The starting design is a 78-residue minibinder with two helices, and the model cannot settle on where it sits against its target, a DUF559 domain-containing protein from Bifidobacterium margollesii. All structures and outcomes described here are computed predictions, plausible but untested by experiment.

Target sequence: MTGFMKKDSELCSSRQRVICTRLAEQIGIAPTFSLAVLVMRAGLGRPEANFRIDLPDGGYRLVDLAYPDLKLAIEYQGAYHADPSQMRADASRWNQLRALGWEIVFVTADDLRTDRTRRLIIEVIRATMRRQAILLNLAAVL

Starting binder sequence: QSKAERLAKDLEKLMRQQLGKVIRKVKEDSDDDDSDDPKEKLKLIFMIIQAVMSEMIDEVKEYFKEEEEEEKKKKKKK

Co-folded model of the target and the binder:
Amino acid sequence: MTGFMKKDSELCSSRQRVICTRLAEQIGIAPTFSLAVLVMRAGLGRPEANFRIDLPDGGYRLVDLAYPDLKLAIEYQGAYHADPSQMRADASRWNQLRALGWEIVFVTADDLRTDRTRRLIIEVIRATMRRQAILLNLAAVL
Amino acid sequence: QSKAERLAKDLEKLMRQQLGKVIRKVKEDSDDDDSDDPKEKLKLIFMIIQAVMSEMIDEVKEYFKEEEEEEKKKKKKK
């Protein structure tokens, strides 16, 4: 039985998209996707999104983007955290990742605002990739 | 085999990973005391997915526009 009466209503399609886009920005999905596209356009390869890194204490950390073979994480820093205990817990988890050999590049909205700042953050990521490749290659030789 | 085919595979993977994040975030925002209808929650998830997909498609369209302009510049040099 074809009871599907209403196609998408003309009354709210564009406005609903705007509202949902704002919600997706609040969750941080759109900036992270744009960053993934940006690094791919720069020729750095496809990162993994929403990547899980297991910690020795049995916990884990989800990072926005990762190049796991290089132990490089890229985090979009969008929202200000008002809770100081959450900020302290986040810092501790980042230090745990660094102890495991991970490097983290933090990207802000300002880093993505203009062509110039986008080029600069791409060069930071590229330089970090080169350092990680060297460090991991040295570890493999020993 | 083509740039478009590889890009489509990469974007599909990124999309799936981001959609998993949407589902998790909406579940985490649910309140036990909230009278939220599961049907309304699913509707919100679909609307966010639609918005995210539309935005990603627009980025892909811009990507291919820039690729075509770069190819035209290389042909003019020859």

Each variant makes one or more changes to the running best, which at first is the starting binder.

## Variant 1: K43L

What happens when a lysine in helix 2 becomes leucine, through K43L?

Result: Predicted binding stays about the same, and the change is dropped. Trading a positive charge for a hydrophobic side chain here leaves the binder without a reliable placement.

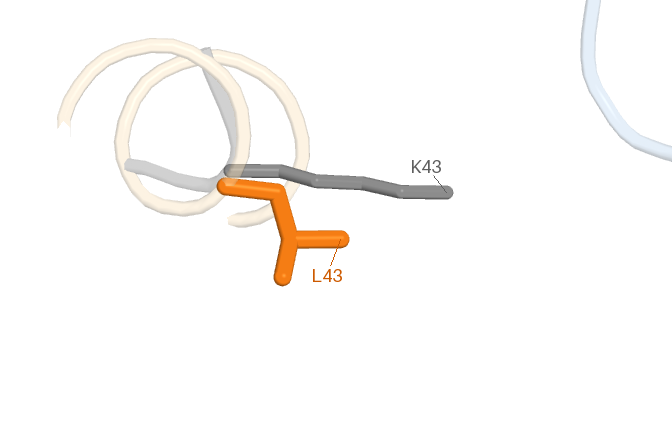
K43L, with no target residue near enough to draw; close-ups show the old side chain in gray, the new one in orange and target residues in blue. Dashes in these pictures mark polar contacts in a single prediction; only those that persist from model to model count as bonds in the text.

## Variant 2: Q17L, R24S and M47L

How does the binder fare with Q17L and R24S in helix 1, plus M47L in helix 2?

Result: It is a poorer predicted binder, so the starting design stays. The changes remove an amide, a positive charge and a flexible methionine, but with neither design docked convincingly, no contact can explain the decline.

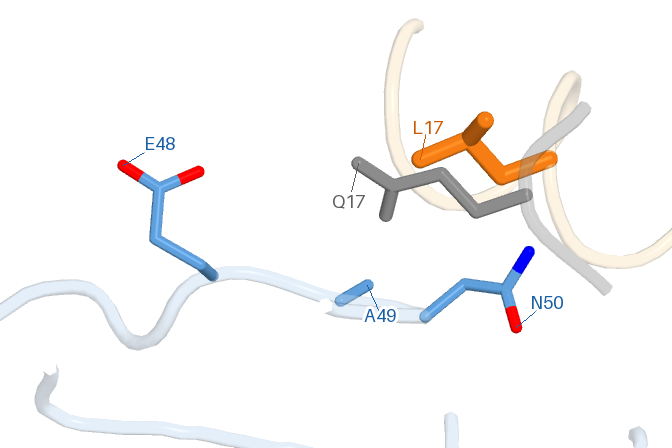
Q17L with target residues E48, A49 and N50.

## Variant 3: E59D

Does shortening an acidic side chain in helix 2, with E59D, matter?

Result: The variant is neither a better nor a poorer predicted binder, and it is set aside. Aspartate keeps the charge with less reach, and the binder's position remains uncertain.

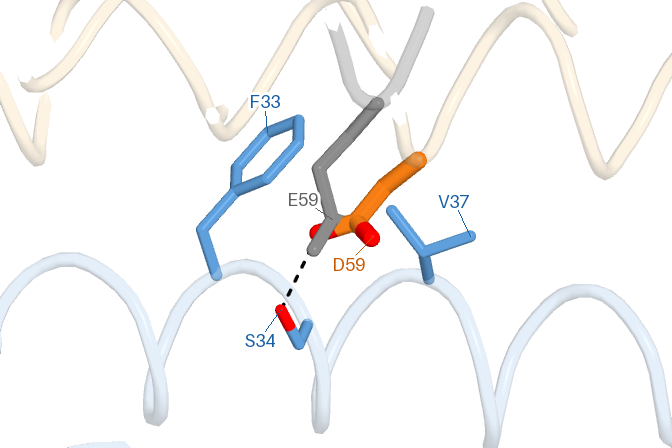
E59D with target residues F33, S34 and V37.

## Variant 4: L11Q, E55L and E66I

What comes of combining L11Q in helix 1 with E55L and E66I in helix 2?

Result: The combination makes a poorer predicted binder and is discarded. A hydrophobic position turns polar while two acidic ones turn hydrophobic. There is still no dependable interface to inspect, and the three effects cannot be separated.

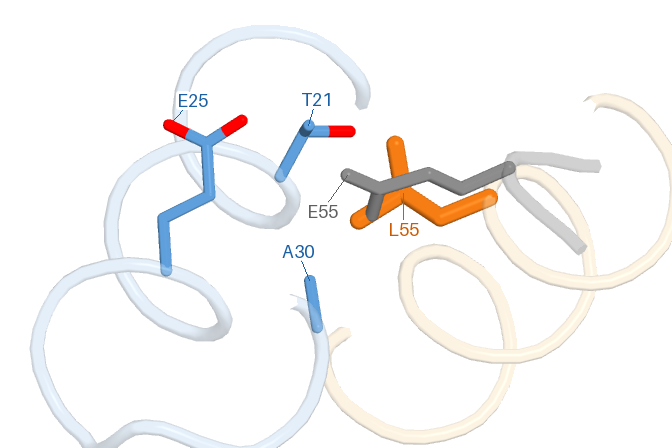
E55L with target residues T21, E25 and A30.

## Variant 5: K13V

What does K13V, lysine to valine in helix 1, do?

Result: It gives a better predicted binder, which becomes the running best. The binder now takes up a definite position, with V13 resting against target R46. A lysine there may have been repelled by the arginine's positive charge, whereas valine can lie along the hydrocarbon part of its side chain.

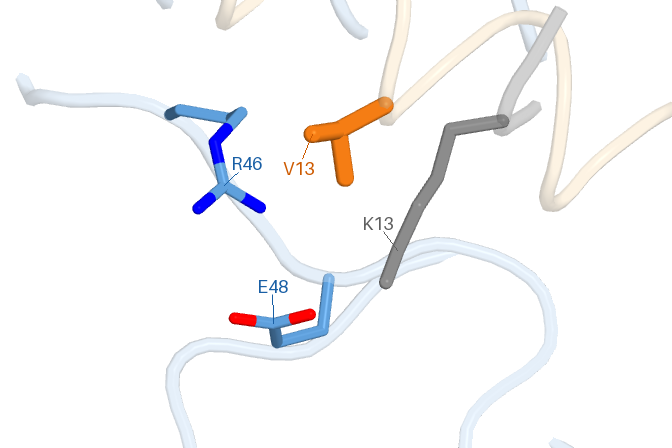
K13V with target residues R46 and E48.

## Variant 6: Q17R

How does an arginine one turn further along helix 1, Q17R, work out?

Result: This is a poorer predicted binder, and Q17 stays. The glutamine hydrogen-bonds to target E48 and to the backbone of target A49, and also packs against that alanine. With arginine, the docking becomes uncertain again. Although it could in principle pair with the glutamate, it probably fits this spot less well than the shorter amide.

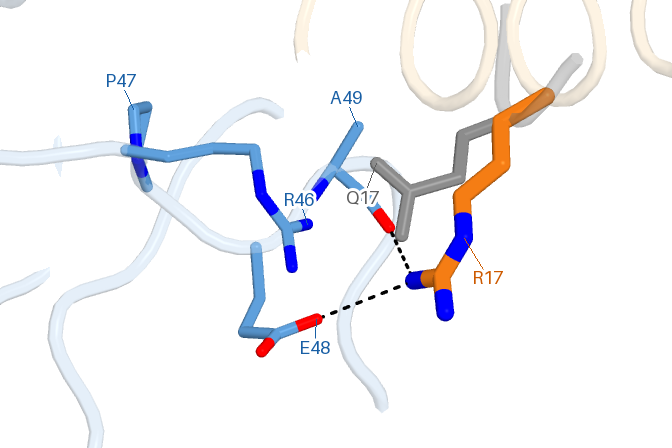
Q17R with target residues R46, P47, E48 and A49.

## Variant 7: L7D

What follows when L7D puts aspartate in place of leucine early in helix 1?

Result: A far better predicted binder emerges, and L7D is carried forward. Both side chains only graze target M40, so the local contacts do not explain the size of the gain. Elsewhere, binder L11 now meets target M40, binder L14 meets target P47 and binder V22 meets target I27, while binder E55 leaves target A30. This suggests that helix 1 settles more snugly along its length.

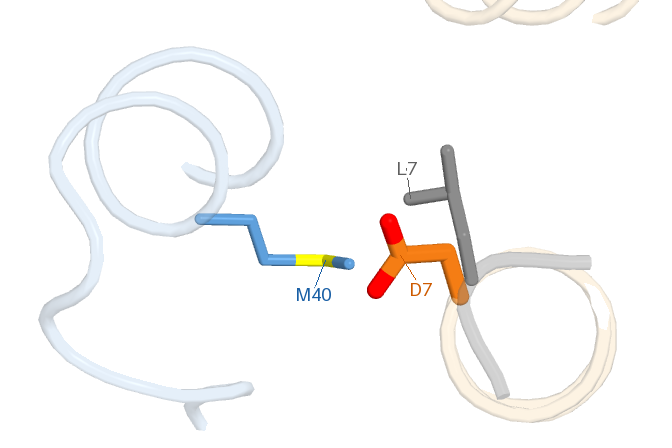
L7D with target residue M40.

## Variant 8: V22L

What is the effect of V22L, a larger hydrophobic side chain in helix 1?

Result: The variant is a better predicted binder and takes over as the running best. Valine touches target I27 and I29, while leucine concentrates on I29, where its longer reach may fit better. Binder E55 returns to target A30. The gain comes even though binder D36 loses a salt bridge with target R15, and binder E40 and L44 lose touch with target Q16.

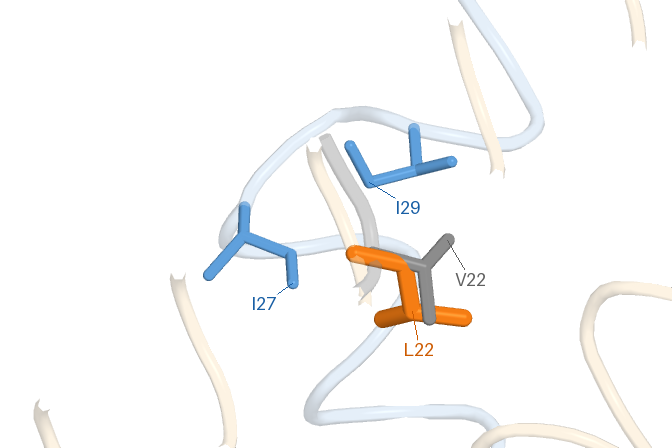
V22L with target residues I27 and I29.

## Variant 9: Q18M

Does it matter if Q18M swaps a helix 1 glutamine for methionine?

Result: Predicted binding is essentially unchanged, so Q18 remains. Glutamine lies against target I29, T32 and F33 and hydrogen-bonds to the I29 backbone. Methionine gives up that bond, keeps the packing and also reaches target A49. The added nonpolar contact may offset the lost polar one.

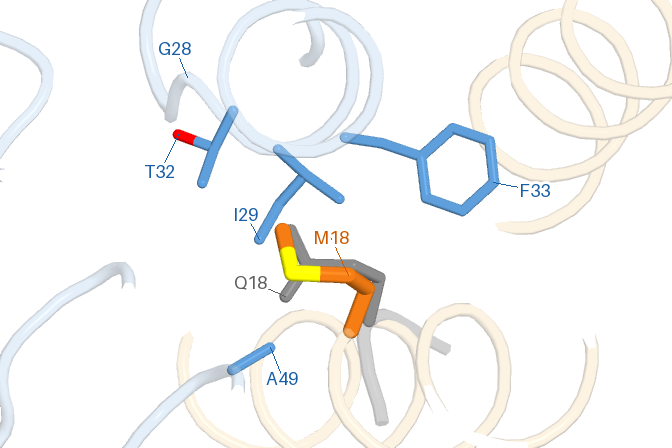
Q18M with target residues G28, I29, T32, F33 and A49.

## Variant 10: V52M, E55K and E59D

How do V52M, E55K and E59D, all in helix 2, perform together?

Result: They yield a poorer predicted binder, and none is kept. Binder position 52 shifts from target A24 to I29. K55 removes a negative charge near target E25 and hydrogen-bonds to target S34, while D59 keeps the glutamate's contacts with target F33 and S34. Further away, binder L44 gains target C20, but binder E67 loses its salt bridge with target R41. The bulkier methionine might displace the helix, though no single change can be blamed.

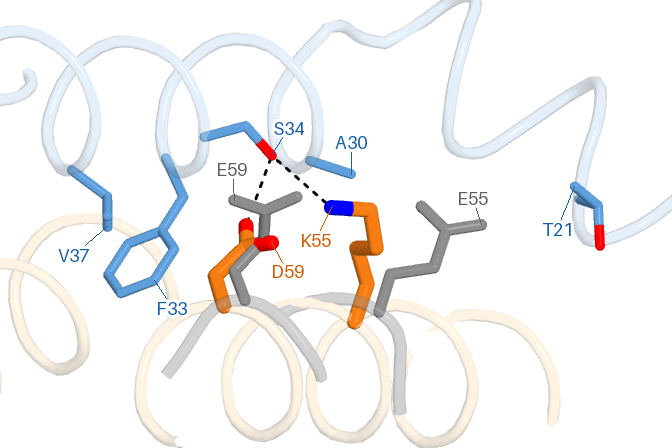
E59D and E55K with target residues T21, A30, F33, S34 and V37.

## Variant 11: Y63D

What happens when Y63D turns a helix 2 tyrosine into aspartate?

Result: The variant is a far poorer predicted binder and is rejected. Y63 lies against target V37 and R41, and its backbone hydrogen-bonds to that arginine. With aspartate, the binder no longer has a well-defined position. An acid near an arginine looks attractive, but it apparently cannot replace the ring's broad packing surface.

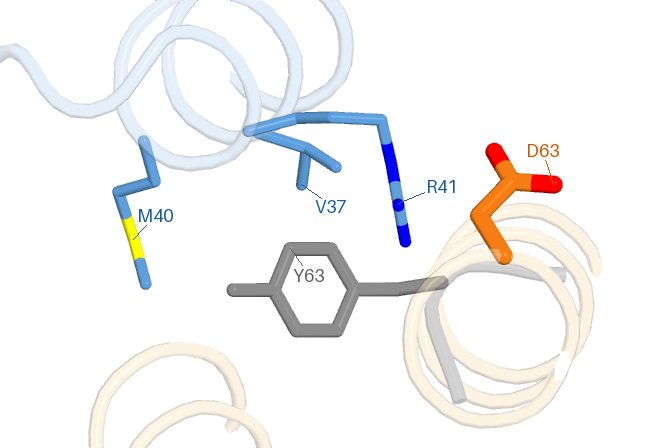
Y63D laid onto the earlier design's pose, with target residues V37, M40 and R41.

## Variant 12: Y63Q

And what about a neutral glutamine at the same position, Y63Q?

Result: This too is a far poorer predicted binder, so tyrosine stays. The placement is again uncertain. Since both a charged and a neutral replacement fare badly, the likely cause is the loss of the large ring against target V37 and R41.

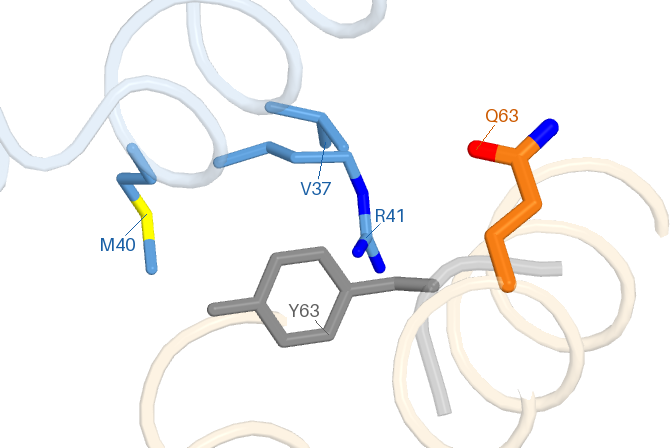
Y63Q laid onto the earlier design's pose, with target residues V37, M40 and R41.

## Variant 13: L11S

How does the design respond to L11S, leucine to serine in helix 1?

Result: It becomes a much poorer predicted binder, and L11 is retained. Leucine packs against target M40, and with the small, polar serine the model cannot place the binder reliably. That hydrophobic contact appears to be an anchor. The decline in variant 4, which includes L11Q, is consistent with this without isolating it.

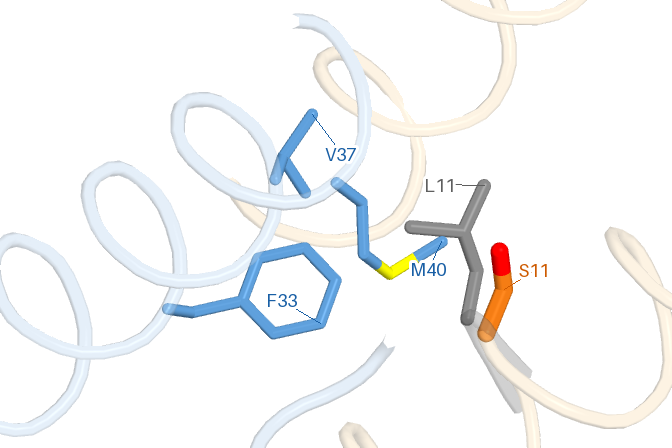
L11S with target residues F33, V37 and M40.

## Variant 14: M15F, K21A and E55A

What do M15F and K21A in helix 1 do alongside E55A in helix 2?

Result: Together they make a better predicted binder, and all three enter the running best. F15 meets target F33 as methionine did, now ring against ring. A21 stays against target N50 but gives up the lysine's contact with target I29 and its salt bridge with target D64. A55 only brushes target A30, yet removes the negative charge beside target E25.

Binder Q18 also gains target A49, and binder R24 and E40 form hydrogen bonds to target N50 and Q16, respectively. Aromatic packing and reduced repulsion are both plausible contributors, but the credit belongs to the set.

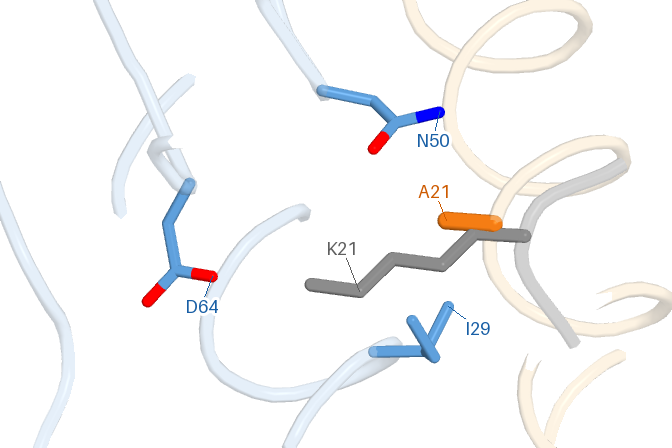
K21A with target residues I29, N50 and D64.

## Variant 15: L22Q

What does a polar side chain of similar size do in helix 1, with L22Q?

Result: A far poorer predicted binder results, so leucine stays. L22 rests on target I29, whereas glutamine merely skims target A30. Binder Q18 also loses its hydrogen bond to the target I29 backbone, and binder V52 loses contact with the same residue. Leucine seems to hold together a hydrophobic cluster involving both helices.

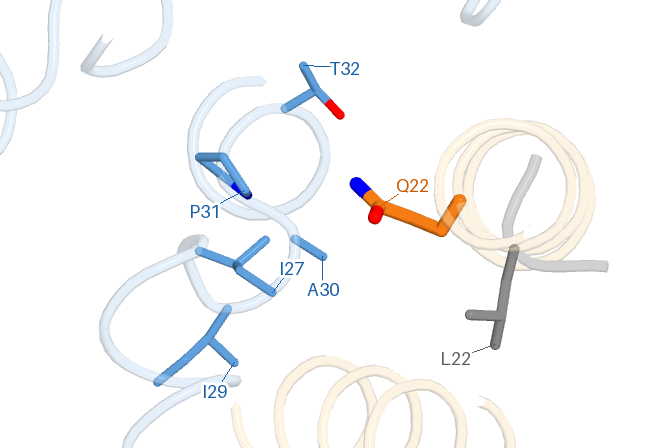
L22Q with target residues I27, I29, A30, P31 and T32.

## Variant 16: V13I, Q18H and V52T

Where do V13I and Q18H in helix 1, with V52T in helix 2, leave the design?

Result: It is a comparable predicted binder, and the running best is unchanged. I13 keeps the contact with target R46. H18 still lies against target I29, T32 and F33, but leaves A49 and hydrogen-bonds to the backbone of F33 instead of I29. T52, shaped much like valine, keeps target I29 and trades A24 for A30. Gains elsewhere, such as binder Y63 on target M40, may balance losses such as binder L14 on target P47.

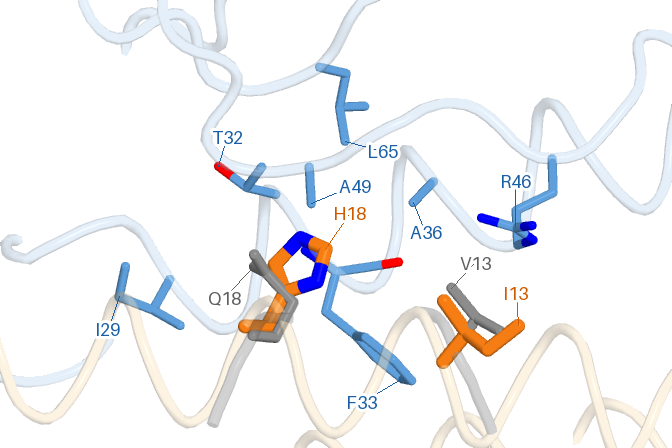
Q18H and V13I with target residues including I29, T32, F33 and R46.

## Variant 17: Q18H, V26L and D29K

What if Q18H comes instead with V26L and D29K, both late in helix 1?

Result: Predicted binding holds level, and these changes are not adopted. H18 again hydrogen-bonds to the backbone of target F33. L26 gains a glancing contact with target I27, while K29 loses the one aspartate had, suggesting that both positions lie at the fringe. Binder L22 picks up target I27 and binder Y63 picks up target M40, while binder M56 leaves target A30.

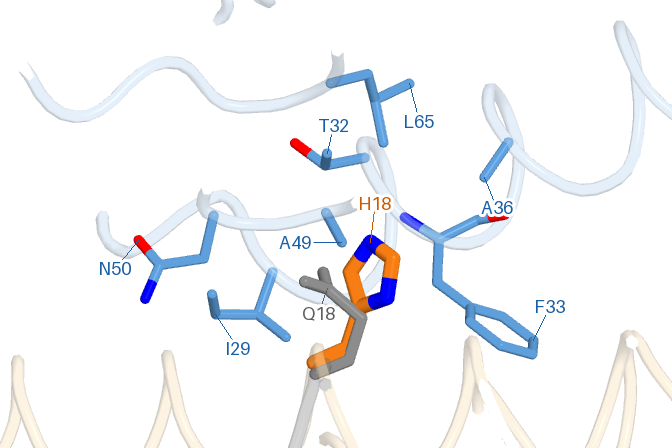
Q18H with target residues including I29, T32, F33 and A49.

## Variant 18: I48V

Does trimming a helix 2 isoleucine to valine, I48V, make a difference?

Result: The two designs are about equal as predicted binders, so I48 stays. Valine reaches target C20 and L23 just as isoleucine does, and binder L44 gains target I19. This patch seems to tolerate a slightly smaller hydrophobic side chain.

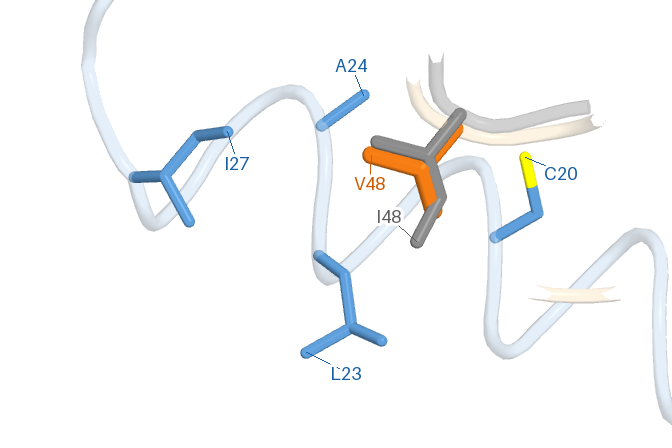
I48V with target residues C20, L23, A24 and I27.

## Variant 19: M56F

How does an aromatic ring in place of a helix 2 methionine, M56F, turn out?

Result: It produces a far poorer predicted binder and is dropped. Methionine lies against target A30 and F33, and phenylalanine against target I29 and F33. Binder A51 gains target C20, but binder F15 loses target F33, binder V52 loses target I29 and binder E40 loses its hydrogen bond to target Q16. The rigid ring probably crowds a space that flexible methionine shares with its neighbors.

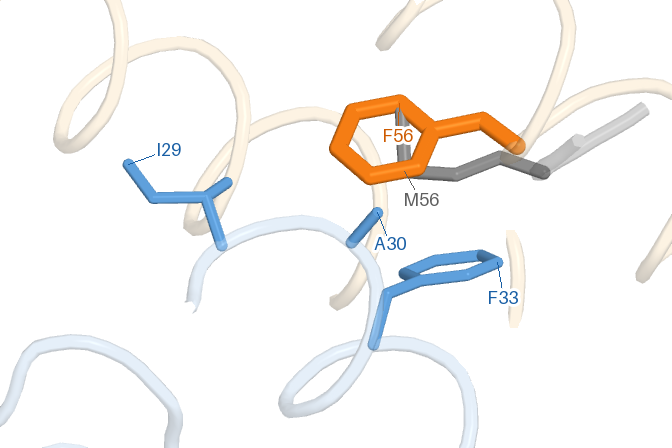
M56F with target residues I29, A30 and F33.

## The final design

The overall best is variant 14, which carries L7D, K13V, M15F, K21A, V22L and E55A. It is a far better predicted binder than the start and has a confidently modelled interface.

Final binder sequence: QSKAERDAKDLEVLFRQQLGALIRKVKEDSDDDDSDDPKEKLKLIFMIIQAVMSAMIDEVKEYFKEEEEEEKKKKKKK

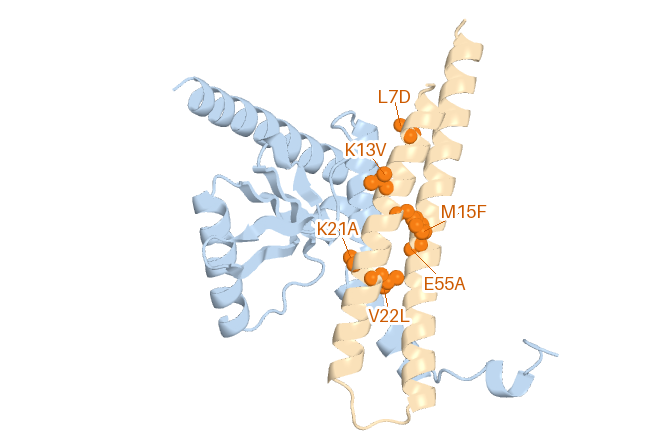
The whole final complex, with the target in pale blue, the binder in pale orange and side chains that differ from the start as orange spheres.

## What this target wants from a binder

The predictions favor well-fitted hydrophobic side chains from both helices. The clearest needs are leucine at binder position 11 against target M40, leucine at 22 against target I29, flexible methionine at 56 against target A30 and F33, and tyrosine's ring at 63 against target V37 and R41. Binder L14, F15 and V60 also surround target F33, while binder M47, I48 and V52 cover the target helix bearing C20, L23 and A24.

Around that core, the predictions favor glutamine at binder position 17 for hydrogen bonds to target E48 and A49, a branched nonpolar residue at 13 beside target R46, and aspartate at 7, whose benefit seems indirect. Binder D10 pairs with target R46, and binder E66, E67 and E70 with target R41, though none of these is tested alone. F15, A21 and A55 are favored as a group. There is some freedom at position 18, which accepts methionine or, alongside other changes, histidine, and at 48, which accepts valine.

The changes to avoid, judging by predicted binding, are polar residues at binder positions 11 and 22, smaller polar replacements for Y63, phenylalanine at 56, and positive charges at 13 and 17.